Student: The target is a CENP-V/GFA domain-containing protein from Pseudomonadota: MSDIYQGSCLCTAVRYELQTAPKAVSHCHCSQCRKGHGALFATYGSVPRGALRILEGADYLTEYPSSESVLRAFCARCGSSLFWSRSQGEFADWISVALATLDTPFTPQKHKHIHLDSAVHGYPHT

The binder starts as this nanobody: QVQLVESGGGLVQAGGSLRLSCAASGSISSIARMGWYRQAPGKQRELVAAINSFEGATYADSVKGRFTLSRDNAKNTVYLQMNSLKPEDTAVYYCNVLDGREYWGQGTQVTVSS

Here is the predicted structure of the unmutated complex.
């Protein structure tokens, strides 16, 4: 069995498990990520869809169609943003997880900032 | 535009079973939720069951344990398995799909005789 990563929303009604380590870790500064999280950027890592299991609270997950073929999932009880996915195209077999919601420690070996042209100015980032 | 095709309704005796299906077609973007509402004569339309893309389902209290909702994302189709049917389940059942906005089917009659 590969490494198992567990995560949850703020109110813990939604609990999930990743059967593999997240990949393609990025810090996204696009306006949708900033507004969706109320943050300067959002950090995501991706796993194959079959590697994500919802352990509890699947019925609390609400999905917002933020653009064509894109769904953003959050907890209806507490508002925590958890997942990002596409229903079509190249990445349809993957799902991105908001890494700040992991409860299991995870340190990516590689990560990068994306969409810096949309970043909030005047805040340092490395 | 999204178009919904419902099937599976009909007449059944109390205690029996029916399976409803609803297939979404047309200009589909990202279906966040699919489900069923029902309306009996003289009553308001009420939620029966809805399911999200994580297979998280919500059921009306009156149907819990008797009805099961499932979703086939590849076919954009939702199924409602209705067991242990009662005369009070008699209604027109409407498919409901959220894909950016709400879409409604034309309705299919379910009649449960005593």
């Amino acid at each position: 069995m590969s490494d198992i990563y567990q995560g949850s929303c703020l109110c813990t009604a939604v609990r999930y498990e990743l059967q593999t380590a997240p990949k393609a870790v990025s810090h996204c500064h696009c306006s949708q990520c900033r507004k969706g999280h109320g943050a300067l950027f959002a950090t995501y890592g991706s796993v194959p869809r079959g590697a994500l299991r919802i352990l509890e609270g699947a019925d609390y997950l609400t999905e917002y169609p933020s653009s064509e073929s894109v769904l953003r999932a959050f907890c209806a009880r507490c508002g925590s943003s958890l997942f990002w996915s596409r229903s079509q195209g190249e990445f349809a077999d993957w799902i991105s997880v908001a890494l700040a919601t992991l409860d299991t420690p995870f340190t990516p070996q590689k990560h990068k900032h994306i969409h810096l042209d949309s970043a909030v100015h005047g805040y340092p980032h490395t | 535009q999204v178009q919904l095709v419902e099937s599976g309704g009909g007449l059944v005796q109390a205690g029996g079973s029916l399976r409803l299906s609803c297939a979404a077609s047309g200009s589909i973007s990202s279906i966040a939720r699919m489900g069923w509402y029902r309306q009996a004569p003289g009553k308001q339309r009420e939620l029966v069951a809805a399911i999200n893309s994580f297979e998280g389902a919500t059921y009306a209290d009156s149907v819990k344990g008797r009805f099961t909702l499932s979703r086939d994302n590849a076919k954009n189709t939702v199924y409602l398995q209705m067991n242990s049917l009662k005369p009070e389940d008699t209604a027109v059942y409407y498919c409901n799909v959220l894909d950016g906005r709400e879409y409604w089917g034309q309705g299919t009659q379910v009649t449960v005789s005593s």

Where do they meet?

Tutor: On a site of strands, helices and loops, gripped by the nanobody's CDR2. Numbering each chain sequentially, binder Asn52 hydrogen bonds to the backbone of target Ala58 and Leu61, and binder Ser53 to target Glu63. Binder Phe54 rests against target Ile54, Leu61, Glu63, Ala73, Phe83 and Ile95, a mostly hydrophobic patch. All structures and binding effects here come from computation, not measurement.

Student: Does the binder recognize its target better with tyrosine in place of both Ser30 and Asn52?

Tutor: No, predicted recognition worsens greatly. Ser30, in CDR1, has no steady contact to lose, while Asn52 bonds to the target backbone. With both rings the binder cannot be placed reliably, and neither substitution can be singled out. The starting design remains our reference, the best so far, on which each mutant is built.

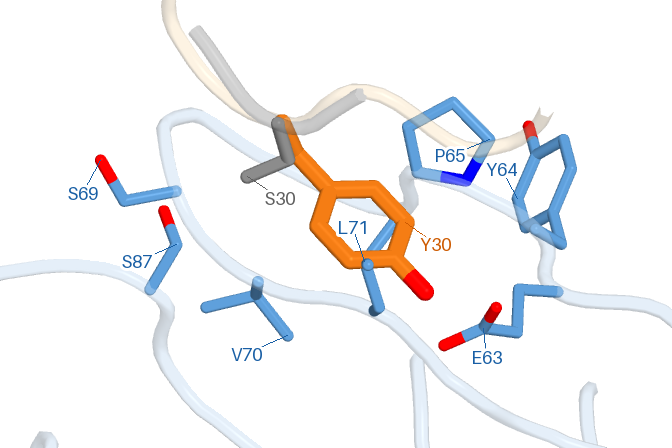
Tyrosine (orange) in place of binder Ser30 (gray), overlaid on the earlier pose near target Glu63, Pro65, Leu71 and Ser87 (blue). In every panel, a dashed line is a polar contact in that particular model; the discussion ignores those that don't recur across predictions.

Student: What does glycine in place of Ala32, in CDR1, do to the strength of the complex?

Tutor: It is predicted to strengthen it, and this becomes the reference. Alanine makes no steady contact, whereas glycine grazes target Glu63 and Leu71, and the backbone of binder Arg33 gains a hydrogen bond to Glu63. Losing the methyl may let the loop settle closer.

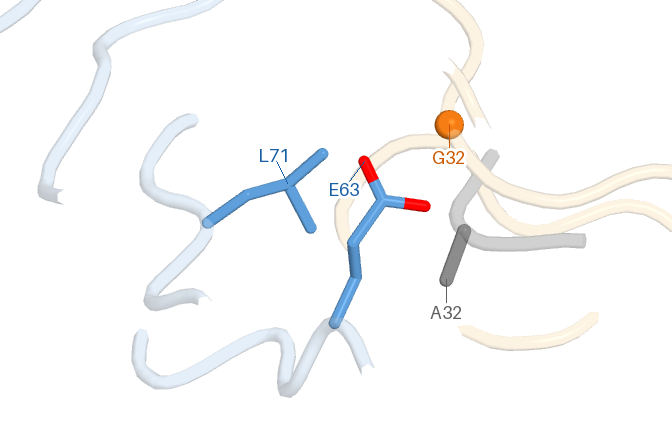
Glycine in place of binder Ala32, with target Glu63 and Leu71.

Student: Is the mutant with tyrosine in place of Asp99, in CDR3, worse at binding than the reference?

Tutor: No, it is predicted to be better, and we carry it forward. Aspartate has no steady partner, but tyrosine lies against target Ser87 and Gln88, hydrogen bonding to Gln88 and the Ser87 backbone. Binder Ser30 also gains bonds to the backbone of target Ser87 and Ala92. A long, polar-tipped side chain seems to suit this target loop.

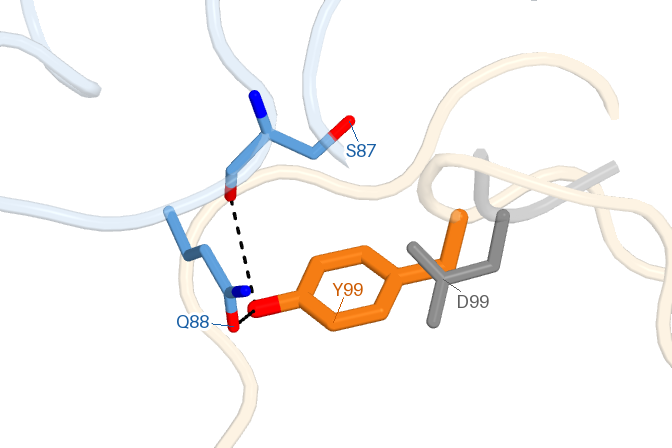
Tyrosine in place of binder Asp99, with target Ser87 and Gln88.

Student: Does glycine in place of Ser29, in CDR1, improve recognition?

Tutor: No, modelled recognition is about the same, so the reference stands. Serine brushes target Ser87, Gln88, Gly89 and Ala92, and glycine only Ser87. Binder Tyr99 also loses its bond to the Ser87 backbone, so these contacts appear to matter little.

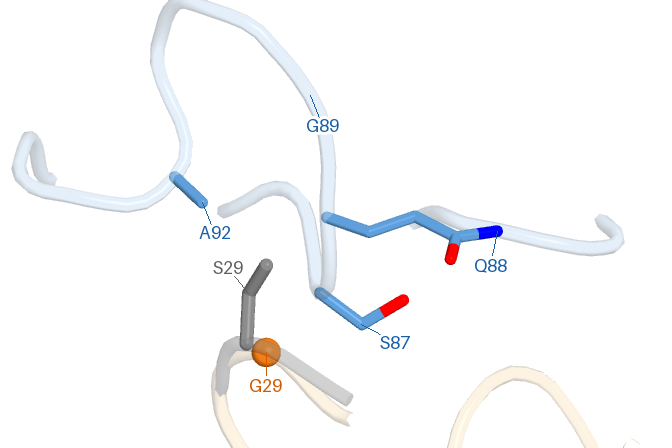
Glycine in place of binder Ser29, with target Ser87, Gln88, Gly89 and Ala92.

Student: What does leucine in place of binder Asn52 do to the complex?

Tutor: It weakens it greatly in the prediction, and asparagine stays. No dependable pose emerges. Leucine is similar in size, but its side chain cannot hydrogen bond to the backbone of target Ala58 and Leu61, which probably explains the loss.

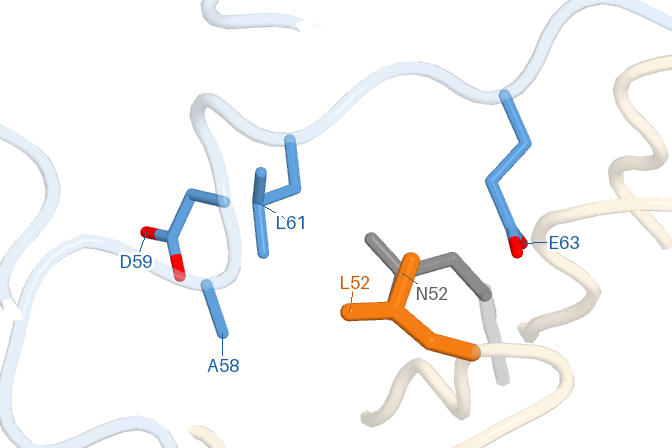
Leucine in place of binder Asn52, with target Ala58, Asp59, Leu61 and Glu63.

Student: Is binding worse with serine in place of binder Gly32?

Tutor: Yes, it is predicted to be far worse, so we keep glycine. The light contact with target Glu63 and Leu71 disappears, and binder Ser30 loses its hold on target Ser87 and Ala92. As with alanine, even a small side chain may change how CDR1 sits.

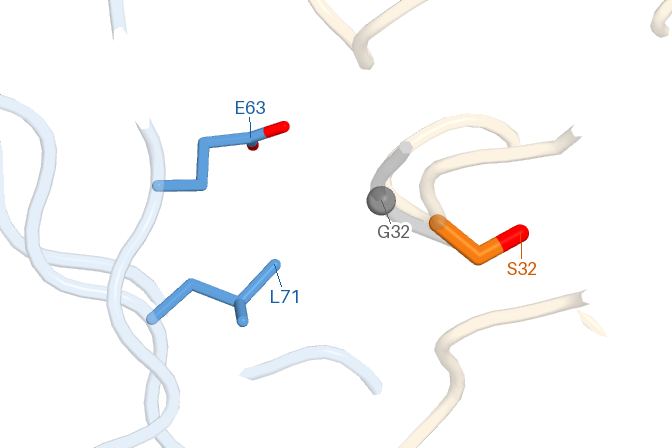
Serine in place of binder Gly32, with target Glu63 and Leu71.

Student: Does recognition improve with alanine in place of Gly56, in CDR2, and phenylalanine in place of binder Tyr99?

Tutor: No, computed recognition falls sharply, and neither is kept. Alanine presses on target Ala58 and Asp59, which glycine only skims. Phenylalanine stays against target Ser87 and Gln88 but lacks tyrosine's hydrogen bonds. Binder Ser29 gains a backbone bond with Ser87, while binder Ser30 loses its packing there and its bond to target Ala92. Either substitution could be responsible, or both.

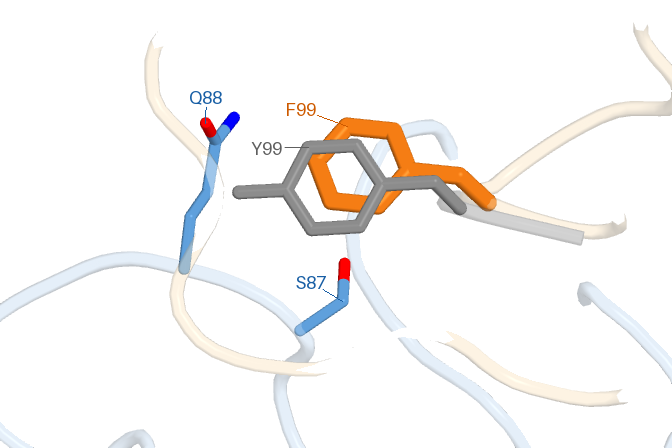
Phenylalanine in place of binder Tyr99, with target Ser87 and Gln88.

Student: What happens to the complex when CDR1 has asparagine in place of Ser29 and glutamine in place of Ser30?

Tutor: It is predicted to grow stronger, and both enter the reference. Asn29 trades serine's glancing contacts for packing against target Gln88. Gln30 keeps the backbone bond with target Ser87, lies against target Arg49, Ser87 and Ala92, and hydrogen bonds to target Asp93 instead of the Ala92 backbone. Binder Tyr99 loses its bond to the Ser87 backbone. Longer amides may reach this polar surface better, though the credit belongs to the pair.

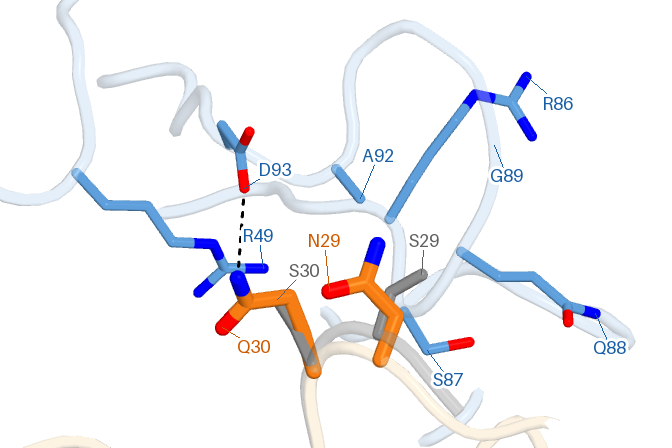
Asparagine in place of binder Ser29 and glutamine in place of Ser30, with target Arg49, Ser87, Gln88, Ala92 and Asp93.

Student: Is the mutant with alanine in place of binder Phe54 worse than this reference?

Tutor: Yes, far worse by prediction, so phenylalanine stays. In the reference, the ring contacts target Leu52 as well as its original patch. With alanine, the binder has no reliable placement. A methyl presumably leaves too much of that hydrophobic surface uncovered.

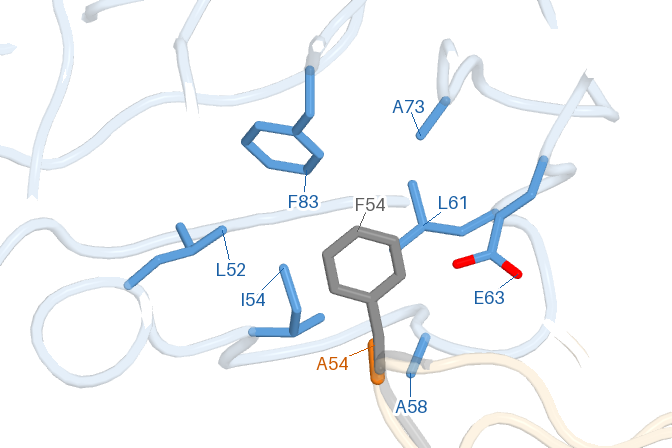
Alanine in place of binder Phe54, with target Leu52, Ile54, Leu61, Ala73 and Phe83.

Student: Does the binder recognize the target better with methionine in place of Gly32 and tryptophan in place of Phe54?

Tutor: No, predicted recognition is much poorer, and both are dropped. Bulk is added where glycine skims target Glu63 and Leu71 and where phenylalanine meets the hydrophobic patch. Crowding is plausible, but there is no trustworthy pose to show it, and this mutant cannot separate the two effects.

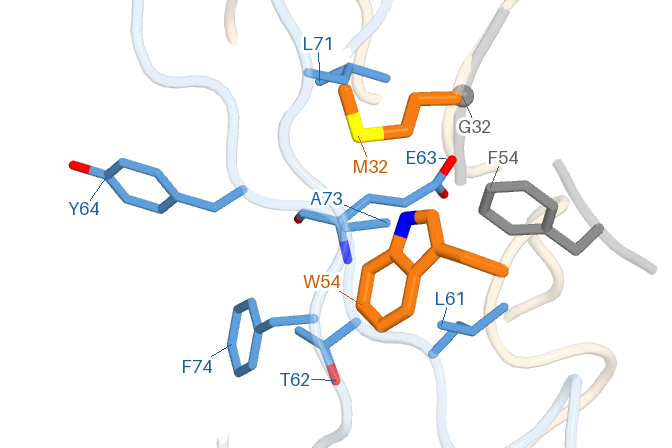
Methionine in place of binder Gly32 and tryptophan in place of Phe54, overlaid on the earlier pose near target Leu61, Glu63, Leu71 and Ala73.

Student: What does arginine in place of binder Gly32 do to the strength of the complex?

Tutor: It is expected to weaken it greatly, so the reference holds. Where glycine grazes target Glu63 and Leu71, arginine instead forms a salt bridge with target Asp93 and bonds to the target's Ala92 backbone. Binder Gly100 also gains a backbone bond to target Ser87. However, arginine lies against target Arg49, another positive charge. Binder Gln30 loses its Arg49 contact and its backbone bond with Ser87, and binder Asn29 its packing against target Gln88. Repulsion and displacement apparently outweigh the new bonds.

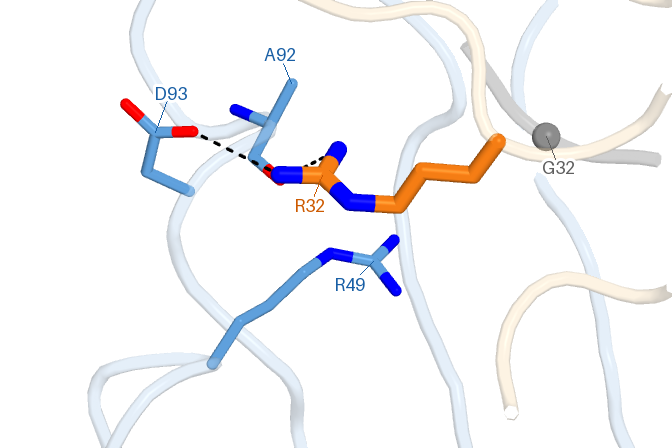
Arginine in place of binder Gly32, with the earlier binder overlaid on the new pose near target Arg49, Ala92 and Asp93.

Student: Is binding worse with asparagine in place of Gly100, in CDR3?

Tutor: No, the predictions are comparable, and the reference keeps glycine. Faint contacts with target Pro65, Ser67, Glu68 and Ser87 give way to firmer contact with Glu68. There seems to be room for a side chain, but little benefit from this one.

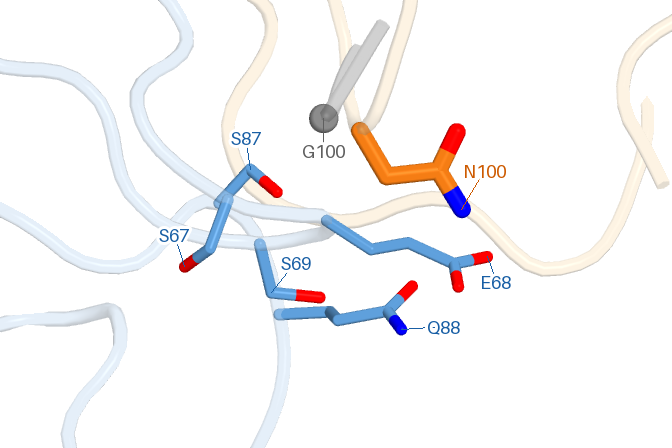
Asparagine in place of binder Gly100, with target Ser67, Glu68 and Ser87.

Student: Does serine in place of binder Gln30, together with asparagine in place of Gly100, improve recognition?

Tutor: No, modelled recognition worsens, and neither is retained. Serine still touches target Ser87 but loses the backbone bond there, along with glutamine's contacts to target Arg49, Ala92 and Asp93. Asn100 rests against target Glu68 and hydrogen bonds to it. Since that substitution is neutral alone, losing Gln30 is the likelier cause.

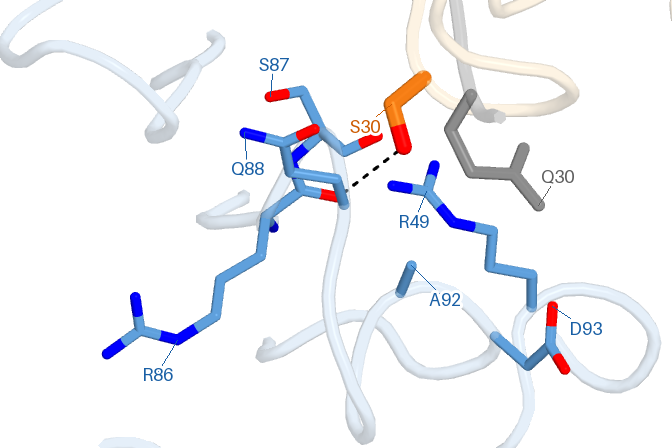
Serine in place of binder Gln30, with target Arg49, Ser87, Ala92 and Asp93.

Student: What does tryptophan in place of binder Phe54 do to the complex on its own?

Tutor: It is predicted to weaken it severely, and is not kept. Even with Gly32 intact, the binder finds no convincing pose. With alanine also faring badly, the target's hydrophobic patch seems to need a particular size and shape, which phenylalanine supplies.

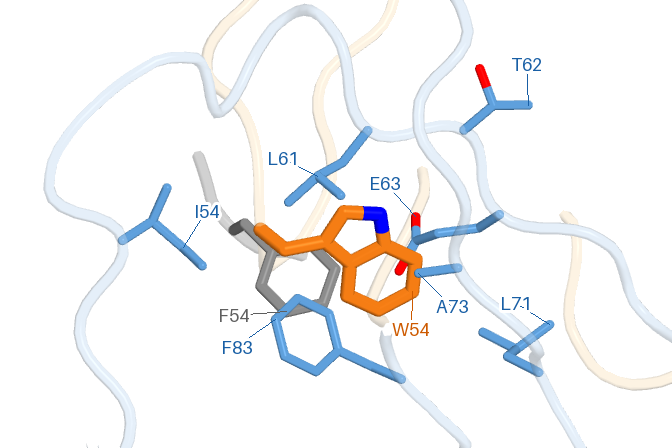
Tryptophan in place of binder Phe54, overlaid on the earlier pose near target Ile54, Leu61, Ala73 and Phe83.

Student: Is the mutant with only phenylalanine in place of binder Tyr99 worse than the reference?

Tutor: Yes, its predicted binding is worse, so tyrosine stays. The ring still meets target Ser87 and Gln88, but the hydrogen bond to Gln88 goes, suggesting that the hydroxyl matters. New contacts from binder Asn29 to target Ala92 and the Gly89 backbone do not make up for it.

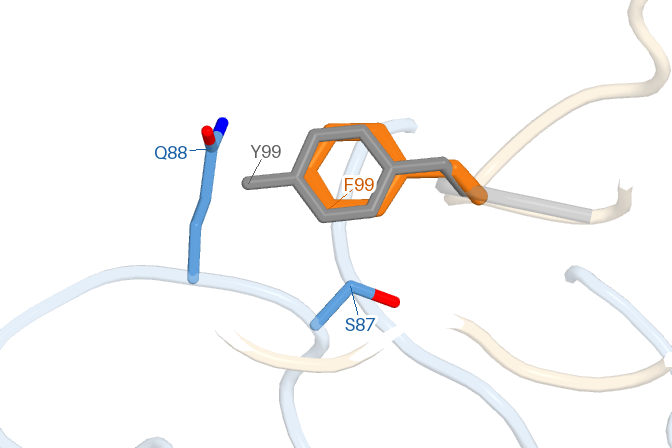
Phenylalanine in place of binder Tyr99, with target Ser87 and Gln88.

Student: Does recognition improve when the binder has asparagine in place of Gln30 and aspartate in place of Tyr99?

Tutor: No, computed recognition worsens, leaving the reference unchanged. Asn30 keeps contact with target Arg49 and the backbone bond with target Ser87, but bonds to the target's Ala92 backbone instead of Asp93. Asp99 bonds to Ser87 but gives up the ring's packing and the bond to target Gln88. Binder Asn29 gains contacts with Ser87 and Ala92. Shorter reach may cost something at either position.

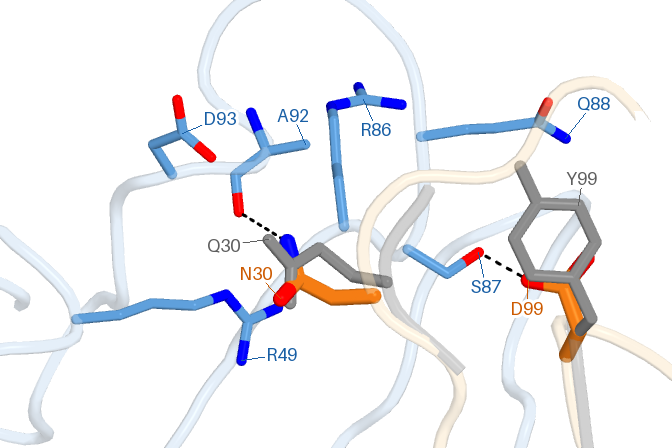
Asparagine in place of binder Gln30 and aspartate in place of Tyr99, with target Arg49, Ser87, Gln88, Ala92 and Asp93.

Student: What does isoleucine in place of Arg33, in CDR1, do to the complex?

Tutor: It greatly weakens the modelled complex, and arginine stays. The backbone hydrogen bond to target Glu63 is replaced by simple packing against that residue. A branched, nonpolar side chain may hold the backbone away, and is a poor neighbour for a carboxylate.

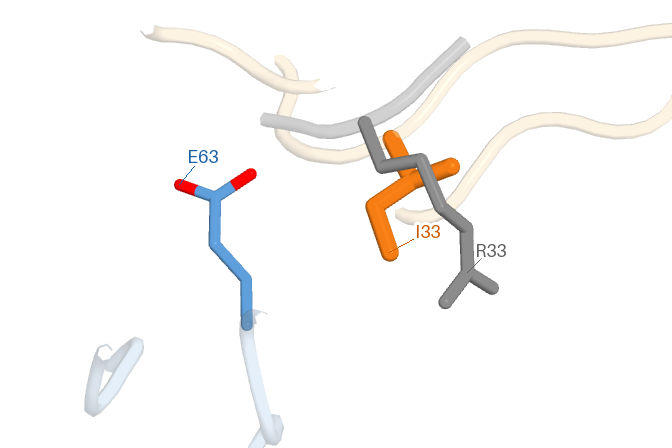
Isoleucine in place of binder Arg33, with target Glu63.

Student: Is binding worse with aspartate in place of binder Asn52?

Tutor: Yes, it is predicted to be far worse, with no reliable pose, so asparagine remains. Aspartate has nearly the same shape but is charged and lacks the amide's hydrogen bond donor. Taken with leucine, this suggests that the backbone at target Ala58 and Leu61 needs a compact donor.

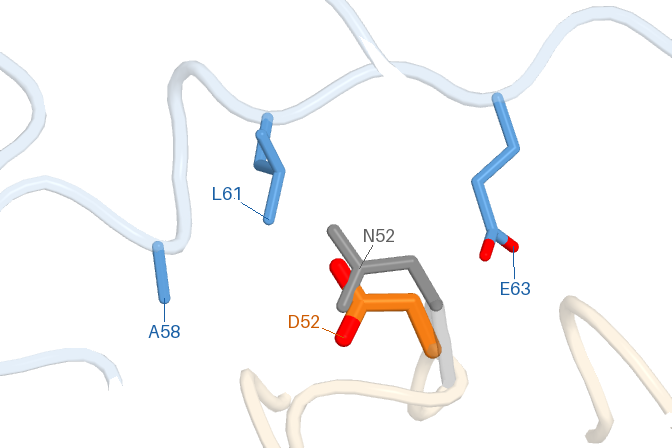
Aspartate in place of binder Asn52, with target Ala58, Leu61 and Glu63.

Student: Which design comes out best overall?

Tutor: The one with asparagine in place of Ser29, glutamine in place of Ser30, glycine in place of Ala32 and tyrosine in place of Asp99. It is predicted to bind far better than the start, with moderate confidence in the interface. Its sequence is: QVQLVESGGGLVQAGGSLRLSCAASGSINQIGRMGWYRQAPGKQRELVAAINSFEGATYADSVKGRFTLSRDNAKNTVYLQMNSLKPEDTAVYYCNVLYGREYWGQGTQVTVSS

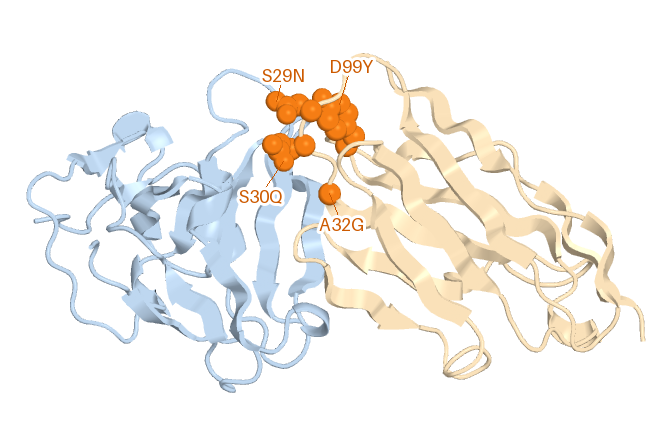
The whole final complex, with the target pale blue, the binder pale orange and the side chains that differ from the start as orange spheres.

Student: So what does this target want from a binder?

Tutor: The predictions favor a CDR2 anchor, with Phe54 on the hydrophobic patch and the small amide of Asn52 against the target backbone. Target Glu63 takes hydrogen bonds from binder Ser53 and the Arg33 backbone, apparently helped by glycine at binder position 32. Binder Leu98 lies against target Glu63, Pro65 and Leu71, though neither it nor Ser53 is varied.

Along the target stretch from Ser87 to Asp93, they favor polar side chains with reach, namely binder Gln30 and Tyr99 with its hydroxyl. Binder positions 29 and 100 look more tolerant.

They argue against a side chain at binder position 32, a much smaller or larger one at 54, a nonpolar or acidic one at 52, and isoleucine at 33. Even a new salt bridge is not favored when it comes with a nearby like charge and the loss of existing contacts.